Scientist: How does a small helical protein grip a surface that mixes exposed aromatic rings, acidic side chains and bare loop backbone, all of which water can also cover? That is the problem posed by this site on a DUF6985 domain-containing protein from Aquimarina.

The target sequence, possibly one domain of the protein, is: MNSINSRIVGTLEQDEEFDEWWYGGNLKVSVLKNEELPVTFTGFIPEKDLSFIKEADNALENLTKIDDHETITYLVHKSCIDFVNKIEEEYRDEFQEFLDIKSKTDIWNYVSFNEIHVERRIWSDKDIYVSIKCNCEWEEEHGLQIVFRQGKMVTRISGIDGHITEADAYGKDDSEDYLLNQYNKSYC

The starting binder, of 64 residues, is: MFLDKEEYRKTLRELVEAMLDAKDEEEKRAIFREFYPLFGNVASLPFEVKRLYKILKRRRERRR

Predicted complex (target, then binder):
């Protein structure tokens, strides 16, 4: 059984079946009111990615410093409303509860948090992304993910769909990805 | 080579439904191995399979 060491979450143990999956300790996430969530490094092969652990540690440390609850709350609420507005009108009554939310902070009553994944985007920028995988009541089957490029700011909020950027999910260039553009203006 | 979000979700559901129909754990692993290349290196796939499997299993049990 192999292990690696993170400055942020301690020792991570390799999964017995999935070679690229590494389980670490918990991380307290200030932006989610100090929720403690287990951290997993995914898609990581040490001999193929010598800088992964250093970059992952930096991203996890950055995540703990994010304090913009209002922006993330707004984006999660907007994601819910956008989903409900796409439901055929004749079935939308089942989702009226979400349209009736008066305070956007109440959206969190409909969300539960599972775990944190740290992975490298293998196309385009090839940066480390940190995602918080969640359940949500408006989309049970696909859930919810909150994704932070390099842990510095949120760059995607969506149902879980196998992608960590909107650009990759829709087969588009990064220049068409609004939140990645905001990231580039701020940090590139 | 990379599935778009709609193809990803469809393929994931097909994988999990096939695993639920499997006779034993050995068959489940074989099914997973057969589907895995279709996803093109999705790092979080094991988590997503486990999550959806629990959801769909509960739904099947409620229909009985």

Colleague: Every structure and outcome here is computed, and no affinity is measured. Each mutant is built on the incumbent, the best design so far, and compared with it.

Scientist: The first mutant changes the binder's Lys5 to Phe and Arg59 to Asn. Lys5 lies against the target's Asp161 and hydrogen-bonds to its Tyr170, while Arg59 forms salt bridges with its Glu140 and Glu141. What happens?

Colleague: The pair is predicted to weaken binding. Phe5 only grazes its partners, and Asn59 has no lasting contact. Losing positive charge beside acidic residues is a plausible cause, though either edit could be responsible.

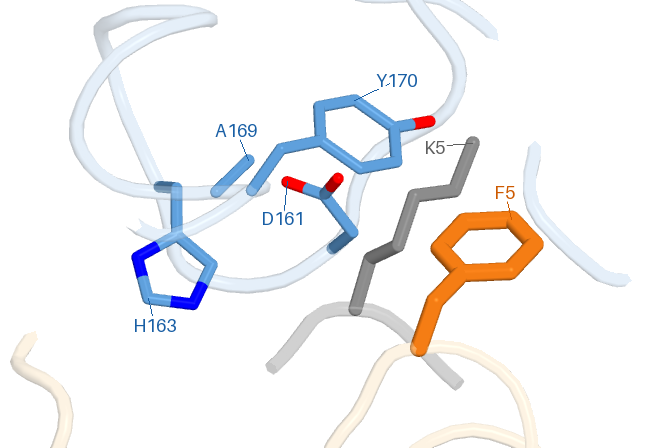
Lys5 to Phe near the target's Asp161 and Tyr170, with the old side chain gray, the new one orange and target residues blue. Only one of the repeated predictions is pictured each time, with dashes for its possible hydrogen bonds; the discussion ignores those that don't recur across predictions.

Scientist: What about Arg51 to Tyr with Arg59 to Met? Arg51, in the binder's third helix, hydrogen-bonds to the target's Asn135 and the backbone of Glu140 and Glu141, the glutamates Arg59 pairs with.

Colleague: Predicted affinity is far lower, and no reliable bound arrangement emerges. Removing both arginines may leave that acidic loop without enough partners.

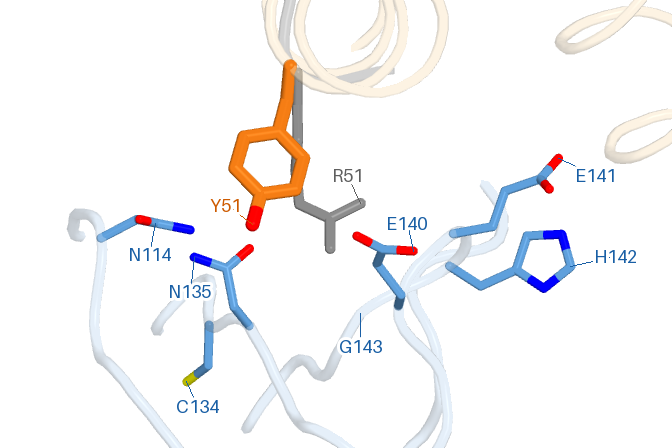
Arg51 to Tyr, laid onto the earlier design's pose, beside the target's Asn135, Glu140 and Glu141.

Scientist: Take Arg9 to Gly and Phe47 to Pro. Arg9, in the first helix, touches the target's His142 and hydrogen-bonds to its Ile160 backbone. Phe47, in the third, rests on the target's Trp21, Asn114, Glu115, His117 and Lys133.

Colleague: This mutant is expected to be a much weaker binder. Its placement is too uncertain to read contacts from. Both edits remove large side chains, and glycine and proline can each unsettle a helix.

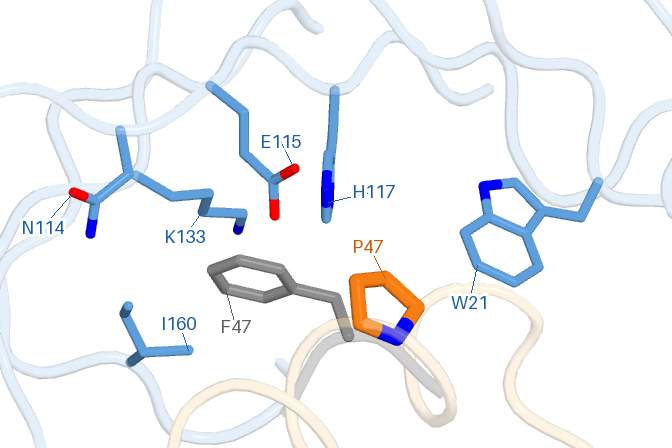
Phe47 to Pro among the target's Trp21, Glu115, His117 and Lys133.

Scientist: And Arg13 to Asn with Arg51 to Gln? Arg13, in the first helix, forms a salt bridge with the target's Glu141, on the loop Arg51 holds.

Colleague: The calculation strongly disfavors them and finds no convincing pose. Amides can still hydrogen-bond, but they are shorter and neutral, which probably suits this acidic loop poorly.

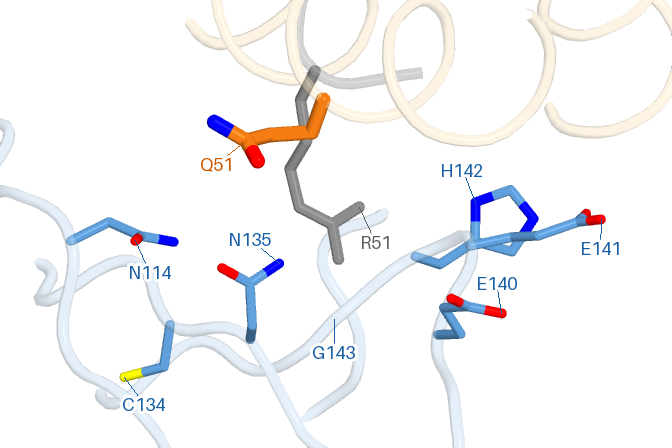
Arg51 to Gln beside the target's Asn135, Glu140 and Glu141.

Scientist: Suppose only Arg9 changes, to Leu. Arginine has that contact with the target's His142 and the bond to its Ile160 backbone.

Colleague: That is predicted to strengthen binding, so Leu9 joins the incumbent. It packs against His142 and Asp161, while the binder's Phe47 loses touch with the target's Asn114. A compact nonpolar side chain may fill this spot at less cost than a flexible, charged one that must shed water.

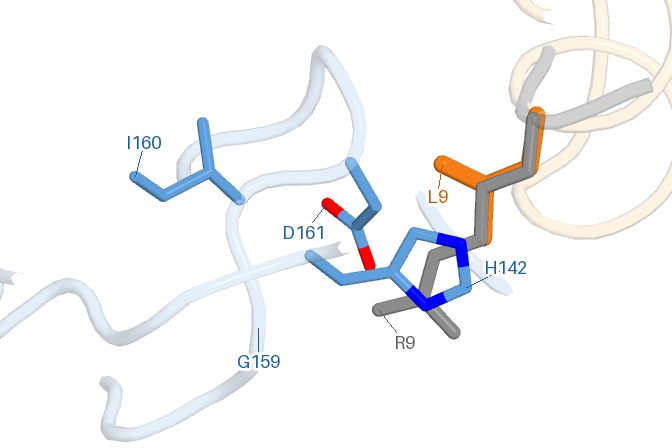
Arg9 to Leu near the target's His142, Ile160 and Asp161.

Scientist: What of Asp4 to Ala? Asp4, in the binder's opening loop, just brushes the target's His163 and Ala169.

Colleague: Predicted affinity is essentially unchanged, and the incumbent stays. Ala4 brushes the same residues, suggesting that the acid contributes little.

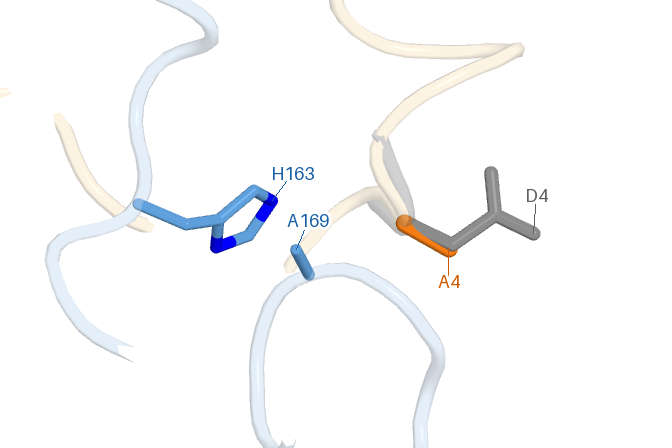
Asp4 to Ala near the target's His163 and Ala169.

Scientist: Consider Leu3 to Ser with Glu48 to Arg. Leu3's backbone hydrogen-bonds to the target's His163. Glu48, in the third helix, lies on the target's Ile160 and bonds to its Gly162 backbone.

Colleague: The mutant is predicted to bind far worse. Arg48 bonds to His142 and the Ile160 backbone instead. Ser3 makes no persistent contact, and the binder's Phe2 lets go of the target's Trp123, His163 and Asp168. The opening loop seems to come loose, though either edit could cause that.

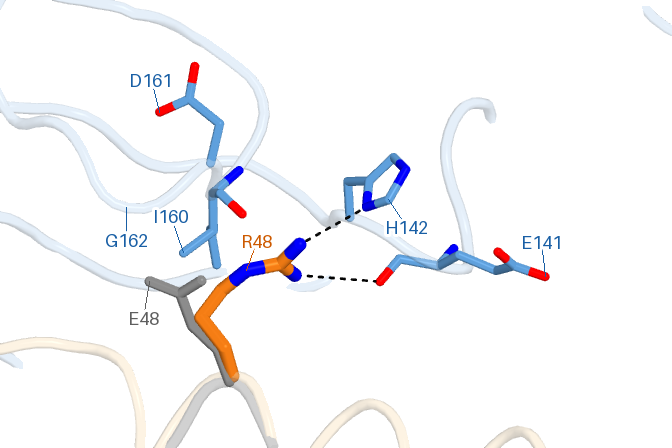
Glu48 to Arg near the target's His142, Ile160 and Gly162.

Scientist: How about Phe47 to Val and Glu48 to Tyr? Phe47 covers the target's strands around Trp21 and His117, and Glu48 touches its Ile160 and Gly162.

Colleague: Predicted affinity drops sharply, with no dependable model of the complex. Valine probably covers too little of the strands, and tyrosine may crowd the loop, but these effects can't be separated.

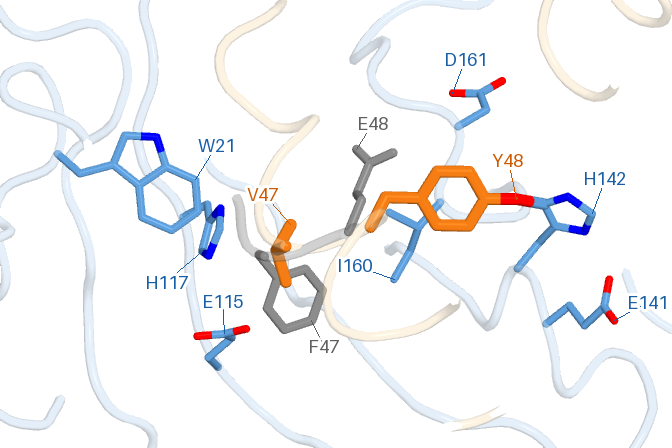
Phe47 to Val and Glu48 to Tyr near the target's Trp21, His117 and Ile160.

Scientist: Then Phe2 to Tyr and Asn41 to Pro, both in binder loops? Phe2 sits against the target's Trp123, His163 and Asp168, and Asn41 hydrogen-bonds to its Gly162 backbone.

Colleague: This is expected to be a stronger binder, and both edits enter the incumbent. Tyr2 keeps Trp123 and Asp168 and hydrogen-bonds to the backbone of Asp168 and Gly171. Pro41 packs against the target's Ile122 and Trp123, and the binder's Val42 now meets Gly162. The added hydroxyl may anchor the ring, and proline may stiffen its loop against a nonpolar patch, but neither can take sole credit.

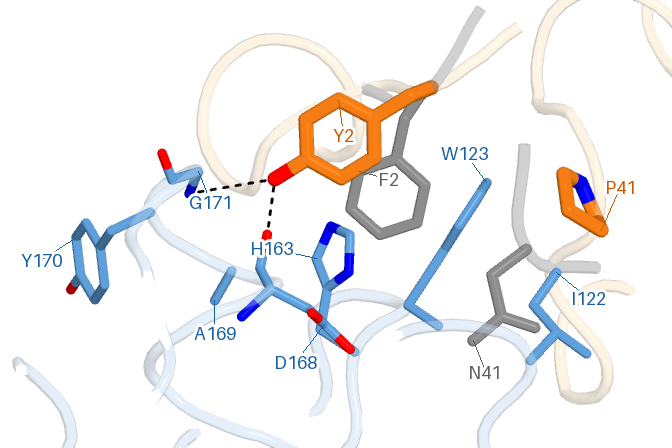
Phe2 to Tyr and Asn41 to Pro near the target's Ile122, Trp123, Asp168 and Gly171.

Scientist: What if Leu9, against the target's His142 and Asp161, becomes Ala?

Colleague: That is predicted to weaken binding greatly. Ala9 hardly reaches His142, and the binder's Tyr2 and Leu3 lose their hold on the target's Asp168 and His163, respectively. Being nonpolar is apparently not enough, and leucine's bulk may help seat this whole end of the binder.

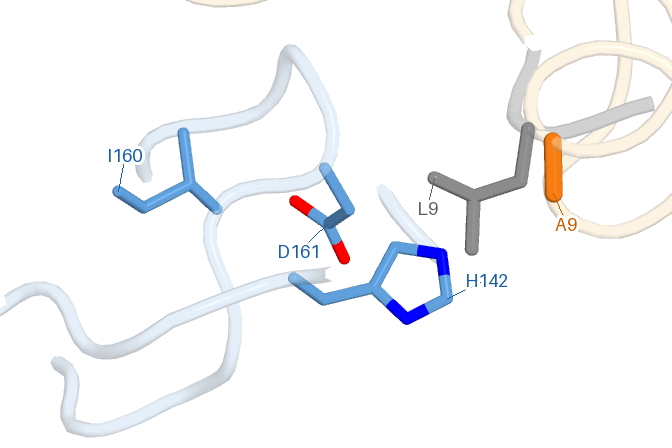
Leu9 to Ala near the target's His142, Ile160 and Asp161.

Scientist: Now Phe32 to Trp with Glu48 to Arg. Phe32, in the second helix, touches the target's Phe18, and Glu48 still meets its Ile160 and Gly162.

Colleague: The pair is heavily disfavored by the calculation. Trp32 keeps Phe18, but Arg48 lands near the target's Lys133, and the binder's Pro41 and Ala43 lose contacts with the target's Trp123 and Trp21. Repulsion may contribute here. Both Arg48 mutants fare badly, yet their contacts differ and each carries another edit.

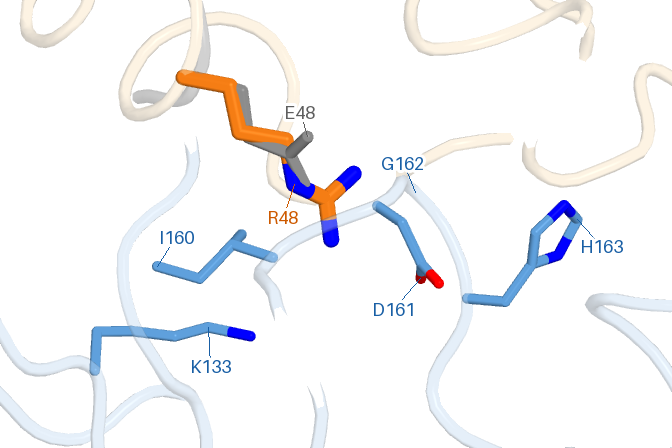
Glu48 to Arg near the target's Lys133, Ile160 and Gly162.

Scientist: What about Asp4 to Asn with Phe47 to Tyr? Asp4 only skims the target, whereas Phe47 lies on its Trp21, Glu115, His117 and Lys133.

Colleague: The mutant is predicted to bind about as well, so neither edit is kept. Asn4 remains peripheral, and Tyr47 retains those partners while adding a hydrogen bond to the target's Asn114. The ring probably matters most, since a bond that merely replaces one to water gains little.

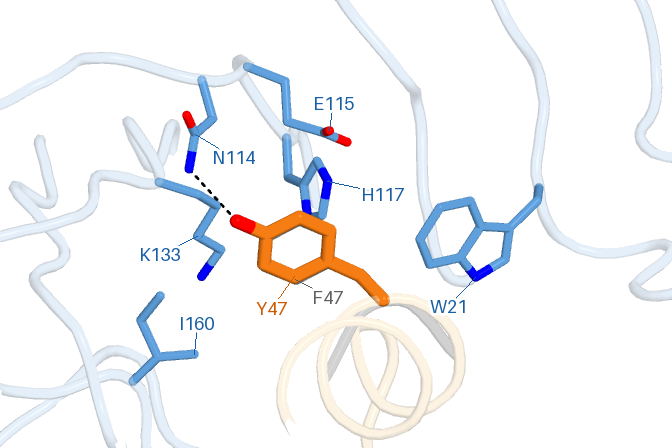
Phe47 to Tyr among the target's Trp21, Asn114, His117 and Lys133.

Scientist: And Ile55 to Val? Ile55, in the third helix, leans on the target's Glu140 and Glu141.

Colleague: Predicted affinity holds level, and Ile55 stays. Val55 touches only Glu140, which also gains a salt bridge from the binder's Arg62. This position seems to tolerate a slightly smaller side chain.

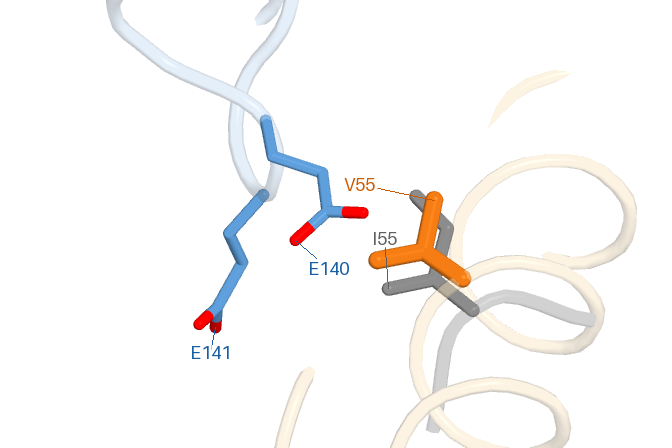
Ile55 to Val beside the target's Glu140 and Glu141.

Scientist: How does Tyr36 to Ser fare? Tyr36, in the second helix, has no regular contact with the target.

Colleague: The calculation has no real preference, so the incumbent stands. Ser36 also makes no steady contact, which likely explains the tolerance.

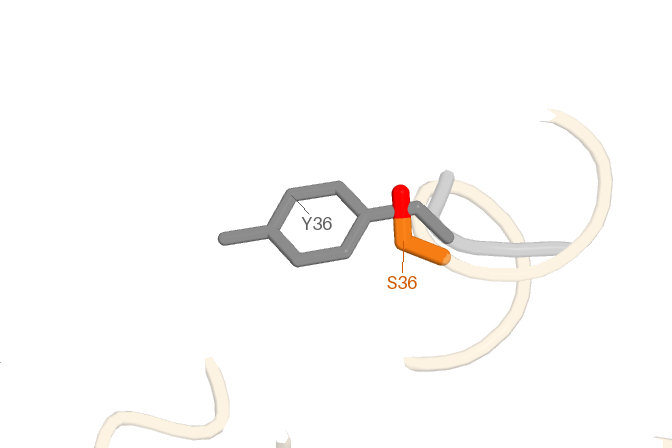
Tyr36 to Ser, with no target residue close enough to be drawn.

Scientist: What does Arg51 to Tyr do alone? Arg51 bonds to the target's Asn135 and the backbone of Glu140 and Glu141, and now also touches its Ile160.

Colleague: It is predicted to bind worse. Tyr51 keeps the bonds to Asn135 and Glu140 and packs along Glu141, His142 and Gly143, but loses the Glu141 backbone bond and the Ile160 contact. Extra packing apparently cannot replace a charged group that donates hydrogen bonds in several directions.

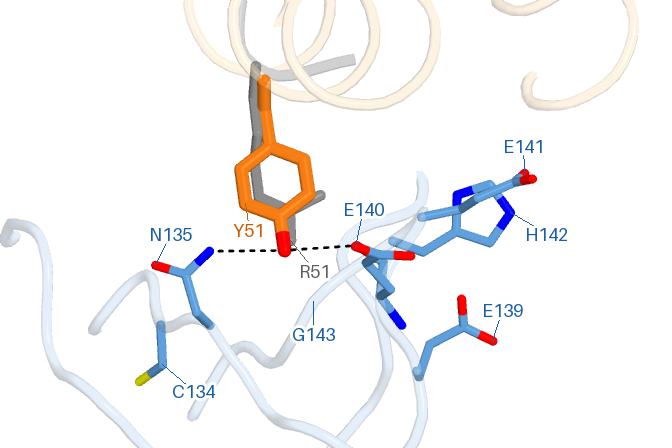
Arg51 to Tyr beside the target's Asn135 and its loop from Glu139 to Gly143.

Scientist: Take Tyr2 to Arg with Ala43 to Arg. Tyr2 touches the target's Trp123 and bonds to its Asp168 and Gly171 backbone. Ala43, in a loop, meets the target's Thr42 and Glu119, and its backbone bonds to Trp21.

Colleague: Predicted affinity is lower. Arg2 forms a salt bridge with Asp168, and Arg43 forms another with the target's Glu20, but Tyr2's bonds to the backbone vanish. Exposed salt bridges may not repay that loss, though Arg43 could also be at fault.

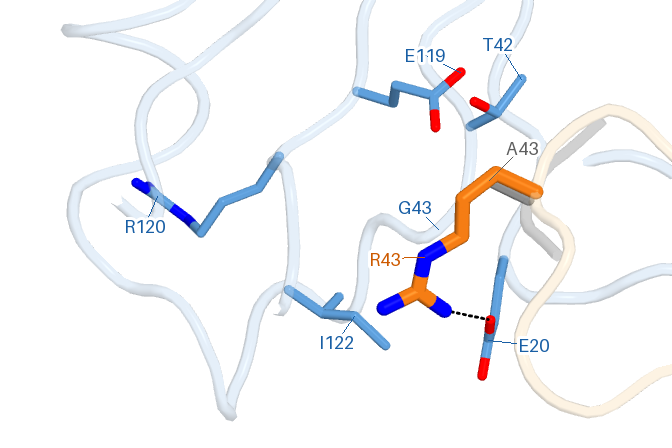
Ala43 to Arg near the target's Glu20, Thr42 and Glu119.

Scientist: What about Phe47 to Tyr with Leu52 to Arg? Phe47 rests on the target's strands around Trp21, and neighboring third-helix residue Leu52 touches the target's Glu141.

Colleague: Binding is predicted to stay much the same, and neither edit is adopted. Tyr47 keeps the ring's contacts. Arg52 packs against Glu141 and the target's His142 without forming a salt bridge, so its charge seems to add little.

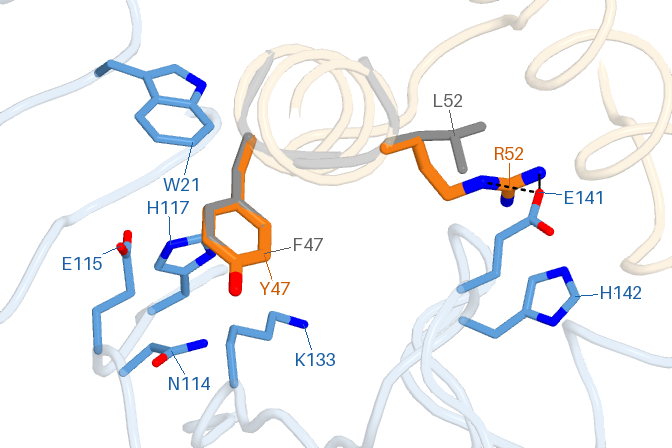
Phe47 to Tyr and Leu52 to Arg near the target's Trp21, His117, Glu141 and His142.

Scientist: Where does that leave the design?

Colleague: The overall best carries Phe2 to Tyr, Arg9 to Leu and Asn41 to Pro. It is predicted to bind far better than the starting design, with a confidently modelled interface.

Its sequence is: MYLDKEEYLKTLRELVEAMLDAKDEEEKRAIFREFYPLFGPVASLPFEVKRLYKILKRRRERRR

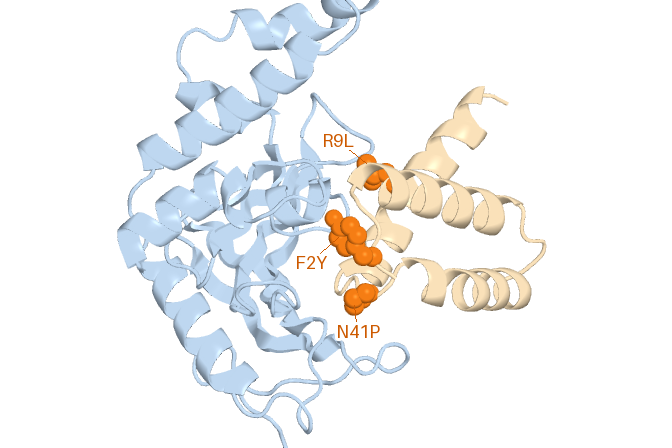
The whole final complex, with the target pale blue, the binder pale orange and the side chains that differ from the start as orange spheres.

Scientist: So what does this target want from a binder?

Colleague: The predictions favor a substantial nonpolar side chain, leucine, at binder position 9, against the target's His142 and Asp161. They favor Tyr2 and Pro41 together around the target's Trp123, and an aromatic ring at binder position 47, either Phe or Tyr, over the target's Trp21 and His117.

For the target's Glu140 and Glu141 loop, they favor Arg51. The case for keeping the binder's Arg13 and Arg59 there, and its Leu3, Lys5 and Glu48 elsewhere, rests on paired edits and is less certain. Binder positions 4, 36, 52 and 55 tolerate the substitutions tried.

The predictions argue against shrinking the binder's Leu9, removing its ring at 47, stripping the arginines that face the acidic loop, or adding arginine simply because the target has acids nearby.